Mutations in a minibinder and their predicted effects

The target is an immunity protein 63 domain-containing protein from Streptomycetaceae.

Target sequence: MALEVSPELREILREPFGGGEGNPGFSFREIEFIIADRKLLLVGVAKISYQGSDETWRIPLSFEEEDYRAALASSPRPALEWFAMVVRENVIEWWHTRRLEPNMPFPARRLA

Starting binder sequence: RRLERFKEMMLYGVDRGFSVEKIRIMYRFYMRQKENRGIKLSKEEKKEYKKILNYAISLVEKR

In silico complex, binder last:
């Protein structure tokens, strides 16, 4: 059965995030979920605003499919909000470490 | 700080009424995600995450 992102989760993830304490501002333009090889790949196209400069990046995040299903099984809104917190942390951490680890297994790609 | 964010996420779950089982699922998910990104945690770092997990579980069990 194909895994789908609920409309509620998409609404939660559309909220801009970051922007304080030396972090860029982030906003997802697109979010896609892809299932392959028992992994769930969340591919986000994000606009990143930092120090007057805007960039657009394709950022893949990989999760174990079973962990996603377990975390969101019988998933009230708080579970979706928690998942969004994980996604946002991963994107922020990626930004801060990307100069140190440019060849991570799931590299982000600049689109603009 | 990474540990502070993790604690906030765990406490969010406690405040929203997650069961011990759900808290453990969240922990596993969070820790596997770091592995999936190629982040290598030292044994001391793993112990700190585990302490936060156990703290969160203790709060749930007090409810």
């Amino acid at each position: 059965m194909a895994l789908e992102v609920s409309p509620e989760l998409r609404e939660i993830l559309r909220e801009p995030f970051g922007g304080g304490e030396g972090n860029p501002g982030f906003s997802f333009r697109e979010i896609e979920f892809i299932i392959a090889d028992r992994k769930l790949l969340l591919v986000g196209v994000a606009k990143i605003s930092y120090q007057g400069s805007d960039e657009t990046w394709r950022i893949p995040l990989s999760f174990e499919e079973e962990d996603y299903r377990a975390a969101l099984a019988s998933s009230p809104r708080p579970a979706l909000e928690w998942f969004a917190m994980v996604v946002r942390e991963n994107v922020i951490e990626w930004w801060h470490t990307r100069r140190l680890e440019p060849n991570m297994p799931f590299p982000a790609r600049r689109l603009a | 700080r990474r540990l502070e964010r993790f604690k906030e996420m765990m406490l969010y779950g406690v405040d929203r009424g997650f069961s011990v089982e759900k808290i453990r699922i969240m922990y596993r998910f969070y820790m596997r995600q770091k592995e999936n990104r190629g982040i290598k945690l030292s044994k001391e770092e793993k112990k700190e995450y585990k302490k936060i997990l156990n703290y969160a579980i203790s709060l749930v069990e007090k409810r």

Every structure and binding outcome here comes from computation, and nothing has been measured.

1. Is it true that mutating the binder's methionine 9 to leucine and isoleucine 25 to phenylalanine weakens predicted binding? No, binding is comparable, and the starting design stays. In the first helix, Leu9 keeps methionine's contacts with the target's Met85 and Val86 and adds Trp82. In the second, Phe25 still covers the target's Ala70 and Ala71 and reaches Asp67. Small losses elsewhere may offset these gains.

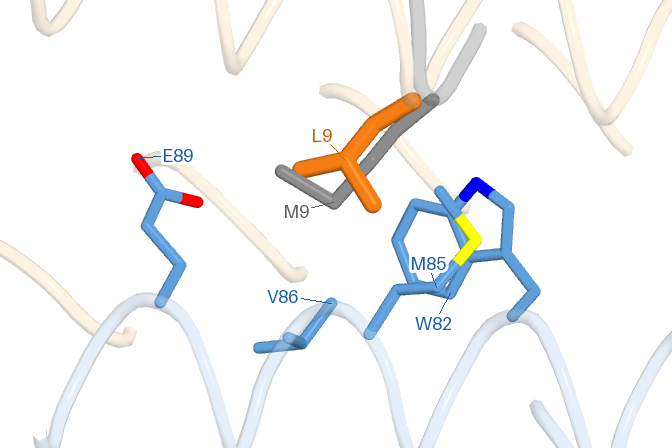
Methionine 9 to leucine beside the target's Trp82, Met85 and Val86, with the old side chain gray, the new one orange and target residues blue. Each close-up shows one of several predicted models, with close polar atoms joined by dashes; some don't hold up in repeat predictions, and the text doesn't count them.

2. What affinity change is expected from isoleucine 25 to phenylalanine, arginine 28 to lysine and glutamine 33 to phenylalanine? A decrease. Along the binder's second helix, Lys28 preserves the salt bridge to the target's Asp67, but Phe25 loses Ala71. Phe33 adds packing yet cannot make glutamine's hydrogen bonds to the target's Asn90 and Ser62 backbone, a plausible cost.

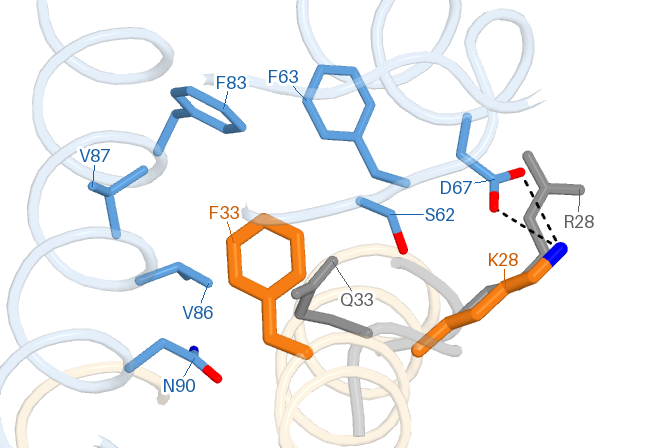
Glutamine 33 to phenylalanine and arginine 28 to lysine, with the target's Ser62, Phe63, Asp67 and Asn90.

3. Would arginine 28 to proline with phenylalanine 29 to alanine improve predicted binding? No, it is a large setback, and no reliable complex emerges. The binder's Arg28 had paired with the target's Asp67, while Phe29 lay against Phe63, Trp82 and Phe83. Proline disrupts helices and alanine cannot fill an aromatic ring's space, so either could be responsible.

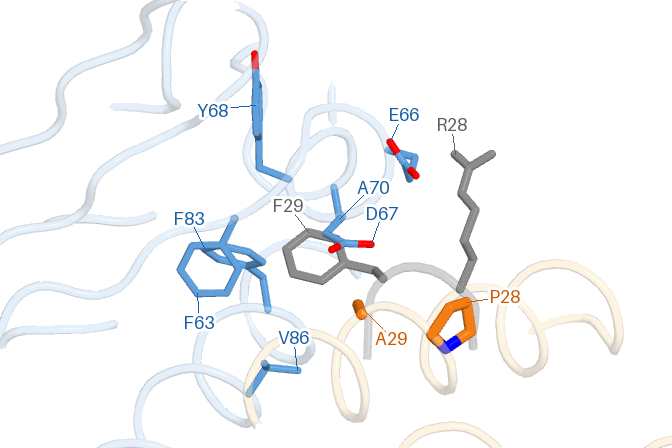
Phenylalanine 29 to alanine and arginine 28 to proline, with the target's Phe63, Asp67 and Phe83.

4. How does leucine 11 to glutamate alter the modelled interaction? It is enhanced, and this becomes the best design so far. Neither side chain at this first-helix position steadily touches the target, and the binder's Gln33 even loses the target's Asn90. Contacts do not explain the gain, though glutamate may suit an exposed position better.

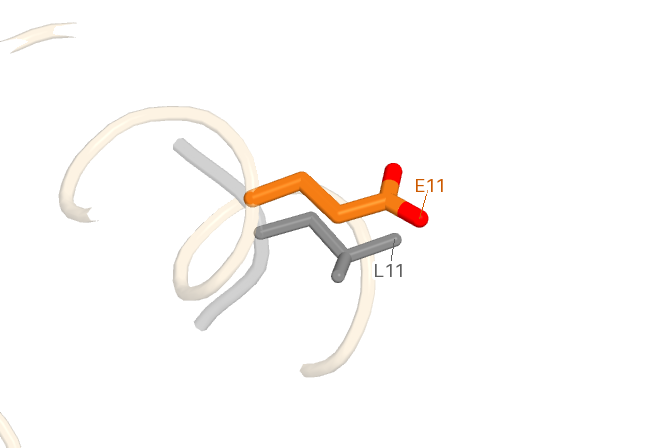
Leucine 11 to glutamate, with no target residue close enough to draw.

5. Is predicted binding gained or reduced with arginine 32 to proline? Greatly reduced. The binder's Arg32 forms salt bridges with the target's Glu66 and Asp67, whereas proline makes no lasting contact. Losing the charge and straining the second helix probably both matter.

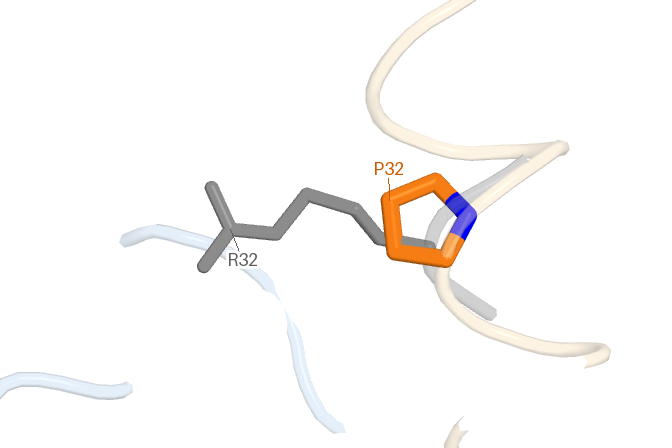
Arginine 32 to proline, with the old binder laid onto the new pose and no target residue near enough to draw.

6. Do tyrosine 30 to phenylalanine and arginine 37 to glutamine push predicted affinity up or down? Down. Without its hydroxyl, the binder's Phe30 cannot hydrogen-bond to the target's Glu89 and only grazes it. Farther along the second helix, Gln37 rests against the target's Leu61 and Asn90 but gives up arginine's hydrogen bond to Asn90 and salt bridge to Glu93. This design cannot separate the two effects.

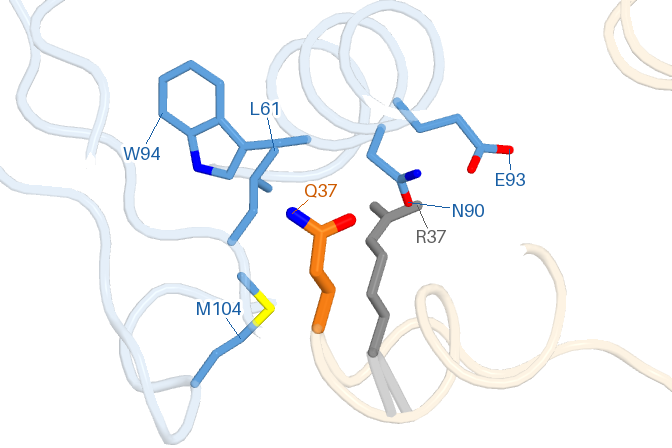
Arginine 37 to glutamine, with the target's Leu61, Asn90 and Glu93.

7. Is it true that methionine 9 to leucine with arginine 37 to glutamine weakens predicted binding? No, it strengthens it, and both mutations join Glu11 in the best design so far. The binder's Leu9 holds the same hydrophobic patch on the target, while Gln37 trades Asn90 and Glu93 for packing on Leu61 and a hydrogen bond to the Ser62 backbone. Neither mutation earns sole credit, but the result points to Phe30 as the liability in design 6.

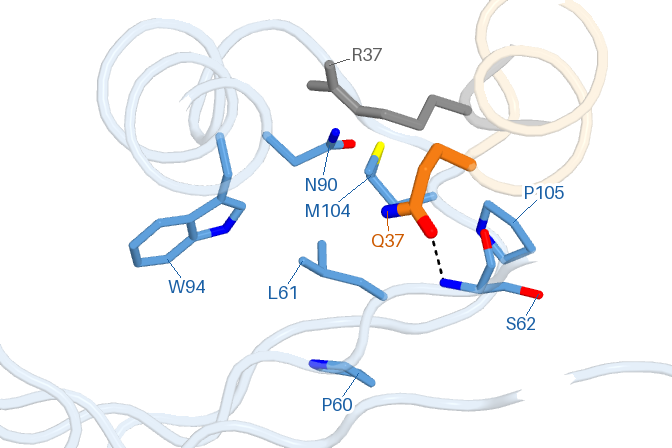
Arginine 37 to glutamine, with the target's Leu61, Ser62 and Asn90.

8. What affinity change is expected from isoleucine 25 to histidine and isoleucine 57 to valine? A large decrease. The binder's more polar His25 keeps the target's Ala70 but loses Ala71, and the nearby Arg28 loses its salt bridge to Asp67. Position 57, in the third helix, has no steady target contact before or after.

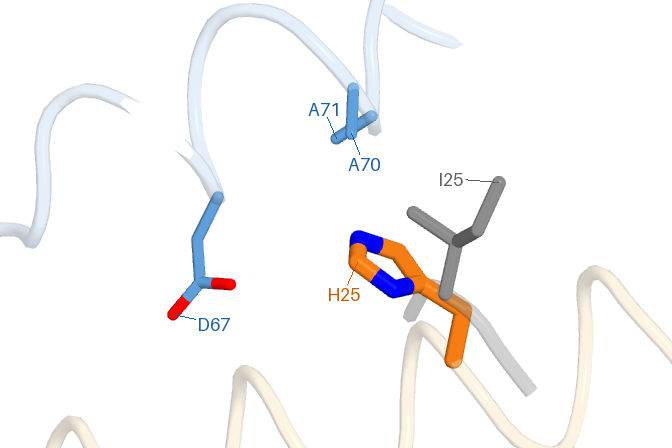
Isoleucine 25 to histidine, with the target's Asp67, Ala70 and Ala71.

9. Would isoleucine 25 to histidine alone improve predicted binding? No, it is a large setback. The binder's His25 comes away from both target alanines, and Arg28 again loses Asp67. In this background, histidine is enough to do the damage without Val57, perhaps because it sits less securely on the small nonpolar patch.

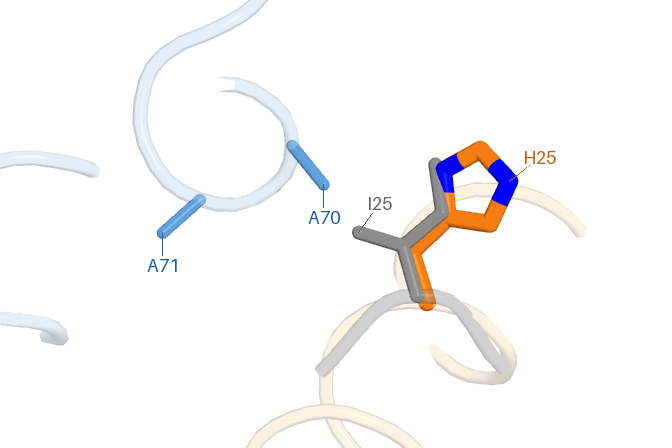
Isoleucine 25 to histidine, with the target's Ala70 and Ala71.

10. How do glutamine 37 to glutamate and isoleucine 39 to methionine alter the modelled interaction? It is greatly diminished. The binder's Glu37 still touches the target's Leu61 but lacks the amide that donated a hydrogen bond to the Ser62 backbone, and it brings negative charge toward an acidic surface. In the following loop, Met39 only brushes the target's Glu93, as isoleucine did, so glutamate seems the likelier cause.

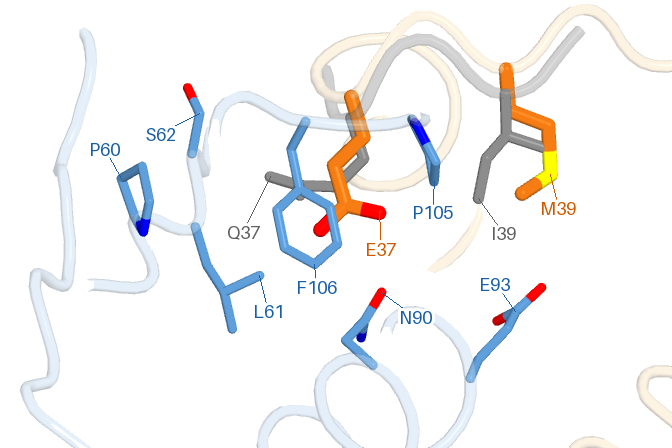
Glutamine 37 to glutamate and isoleucine 39 to methionine, with the target's Leu61, Ser62 and Glu93.

11. Is predicted binding gained or reduced with tyrosine 12 to phenylalanine, arginine 28 to tyrosine and glutamine 33 to threonine? Reduced. In the binder's first helix, Phe12 retains the packing on the target's Glu81, Trp82 and Met85. However, Tyr28 cannot form the salt bridge to Asp67, and the shorter Thr33 loses the hydrogen bonds to Ser62 and Asn90. These polar losses may account for the drop.

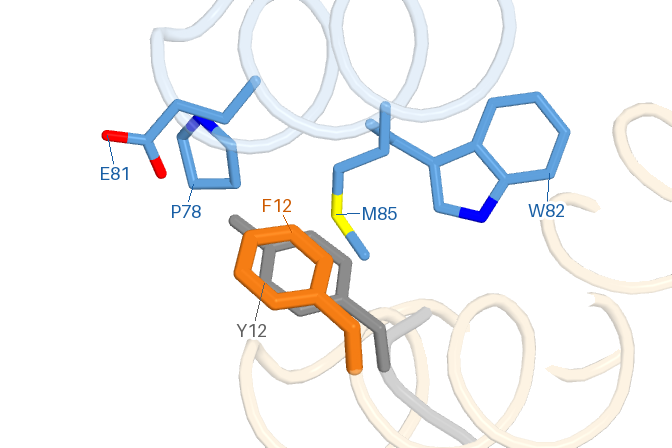
Tyrosine 12 to phenylalanine, with the target's Glu81, Trp82 and Met85.

12. Do isoleucine 25 to histidine and isoleucine 39 to valine push predicted affinity up or down? Up, and both enter the best design so far. The binder's His25 now stays on the target's Ala70 and Ala71, and Phe29 gains Leu72, although the salt bridges from Arg28 to Asp67 and Arg32 to Glu66 disappear. Val39 is the only difference from design 9, yet it has no steady target contact. Its effect is presumably indirect, and histidine's value appears to depend on context.

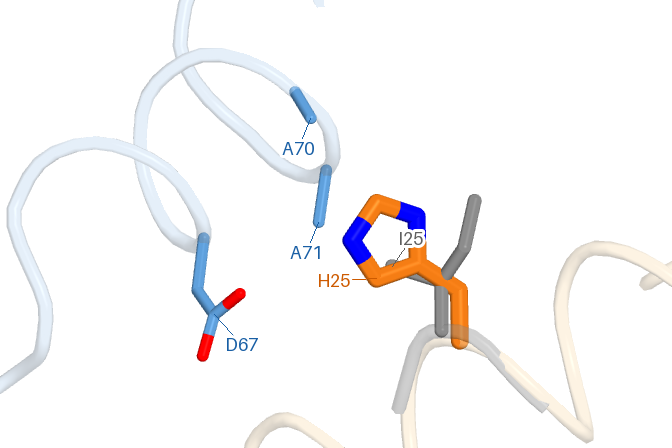
Isoleucine 25 to histidine, with the target's Asp67, Ala70 and Ala71.

13. Is it true that leucine 9 to alanine with arginine 16 to glutamate weakens predicted binding? Yes, severely, leaving no trustworthy pose. The binder's Leu9 had covered the target's Trp82, Met85 and Val86, and Arg16 had leaned on Pro78. Alanine is probably too small for that patch, and glutamate reverses a charge facing an acidic target, so either first-helix mutation could contribute.

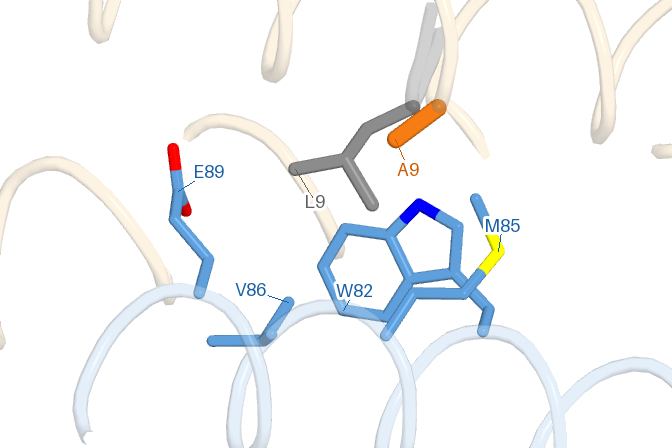
Leucine 9 to alanine, laid onto the earlier design's pose, with the target's Trp82, Met85 and Val86.

14. What affinity change is expected from tyrosine 12 to leucine and phenylalanine 29 to histidine? A large decrease, and the binder cannot be placed with confidence. Its Tyr12 had hydrogen-bonded to the target's Glu81 and packed against Trp82, while Phe29 sat among Phe63, Tyr68, Leu72, Trp82 and Phe83. Leucine lacks the ring and hydroxyl, and histidine is probably too polar for that pocket.

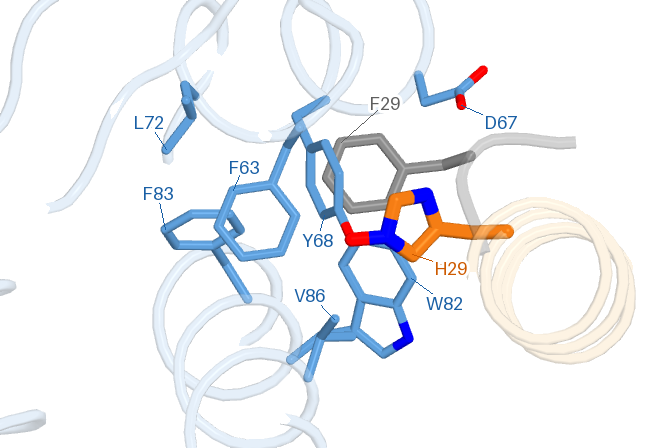
Phenylalanine 29 to histidine, with the target's Phe63, Tyr68, Leu72, Trp82 and Phe83.

15. Would tyrosine 30 to phenylalanine alone improve predicted binding? No, it is a large setback. The binder's ring still touches the target's Glu89, but the hydrogen bond is gone, and contacts with Ala71, Ala79 and Trp82 slip elsewhere. Together with design 6, this suggests that the hydroxyl helps anchor the second helix.

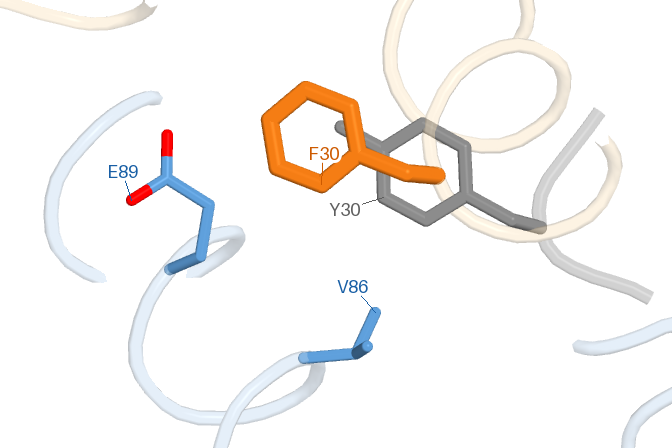
Tyrosine 30 to phenylalanine, with the target's Val86 and Glu89.

16. How do methionine 26 to glutamine, tyrosine 49 to isoleucine and glutamate 61 to arginine alter the modelled interaction? It is greatly diminished. In the binder's second helix, Gln26 keeps the target's Trp82 but loses Ala71, while Phe18 lets go of Ala79 and Trp82. A polar amide may suit this hydrophobic region poorly. Positions 49 and 61 make no steady target contact, though these third-helix mutations could affect the fold.

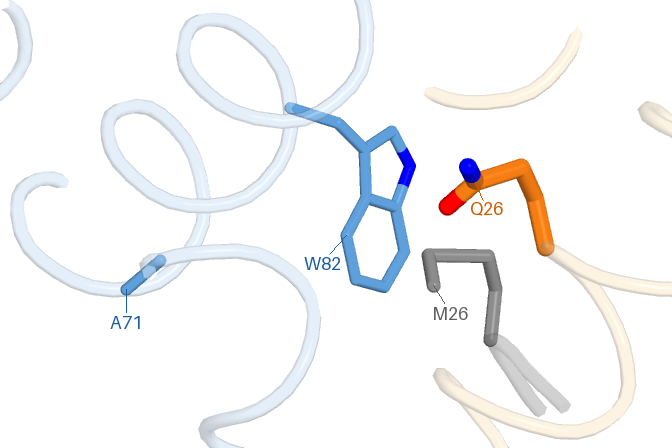
Methionine 26 to glutamine, with the target's Ala71 and Trp82.

17. Is predicted binding gained or reduced with lysine 47 to arginine, valine 60 to alanine and glutamate 61 to arginine? Gained, and all three pass into the best design so far. They lie in the binder's third helix, without steady target contacts before or after. His25 newly packs against the target's Asp67, which hardly explains the gain. Added positive charge might help, but no mutation is isolated.

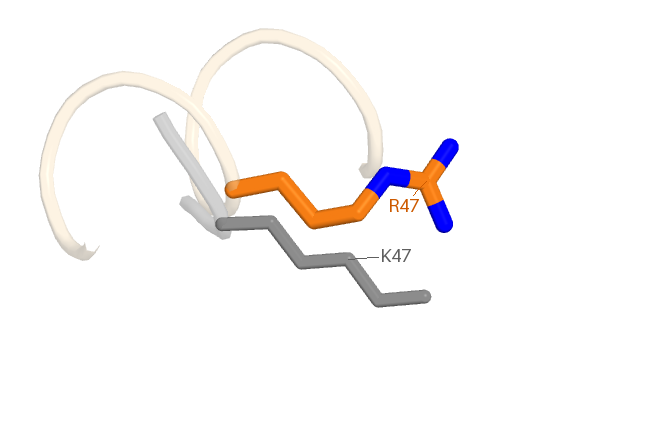
Lysine 47 to arginine, with no target residue close enough to draw.

18. Do phenylalanine 18 to histidine and lysine 22 to arginine push predicted affinity up or down? Sharply down, and the pose shifts. In the loop after the binder's first helix, His18 loses the target's Pro78. In the second helix, Arg22 lies against the target's Trp82 instead of hydrogen-bonding to the Ala71 backbone. Either change may unseat this end of the interface.

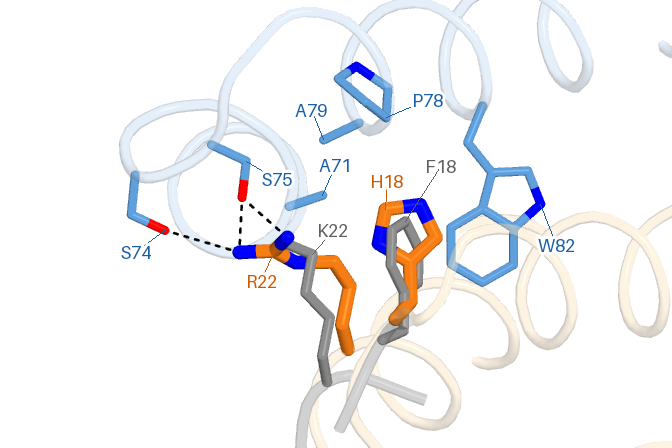
Lysine 22 to arginine and phenylalanine 18 to histidine, with the target's Ala71, Pro78, Ala79 and Trp82.

19. Is it true that arginine 2 to histidine weakens predicted binding? Yes, considerably. At the start of the binder's first helix, His2 still touches the target's Glu93 but no longer forms a salt bridge. Histidine is shorter and mostly uncharged, which probably explains the loss.

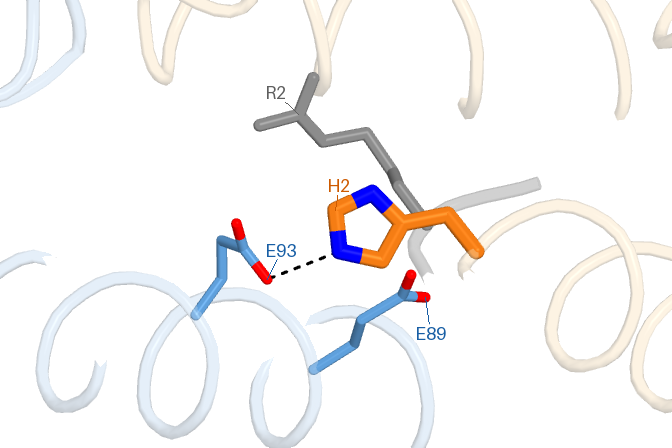
Arginine 2 to histidine, with the target's Glu89 and Glu93.

Design 17 is the best overall, with a confidently modelled interface and far better predicted binding than the start. It carries Leu9, Glu11, His25, Gln37, Val39, Arg47, Ala60 and Arg61.

Final binder sequence: RRLERFKELMEYGVDRGFSVEKIRHMYRFYMRQKENQGVKLSKEEKREYKKILNYAISLARKR

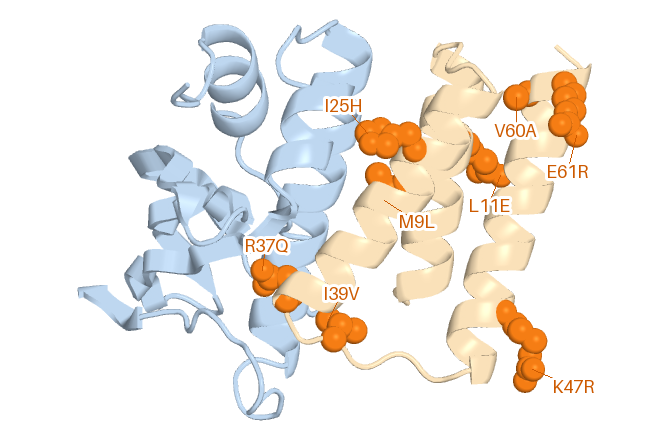
The final complex, with the target pale blue, the binder pale orange and side chains that differ from the start as orange spheres.

The predictions favor a binder that covers the target's hydrophobic center with substantial nonpolar side chains. The binder's Phe29 fills the pocket around the target's Phe63, Tyr68, Leu72 and Phe83, while Leu9, Tyr12, Phe18 and Met26 surround the target's Trp82. Designs that make these positions smaller or more polar fare badly, though always with other mutations present.

Around that center, the predictions favor positive charges and hydrogen-bond donors. The binder's Arg2, Arg5 and Lys34 meet the target's Glu89 and Glu93, and Arg32 meets Asp67. Tyr30 needs its hydroxyl for the target's Glu89, the amides of Gln33 and Gln37 suit the Ser62 backbone, and Lys22 reaches the Ala71 backbone. The predictions argue against proline in the second helix, new acidic residues facing the target, and histidine at position 25 without Val39. They also reward some mutations away from the interface, for reasons the contacts leave open.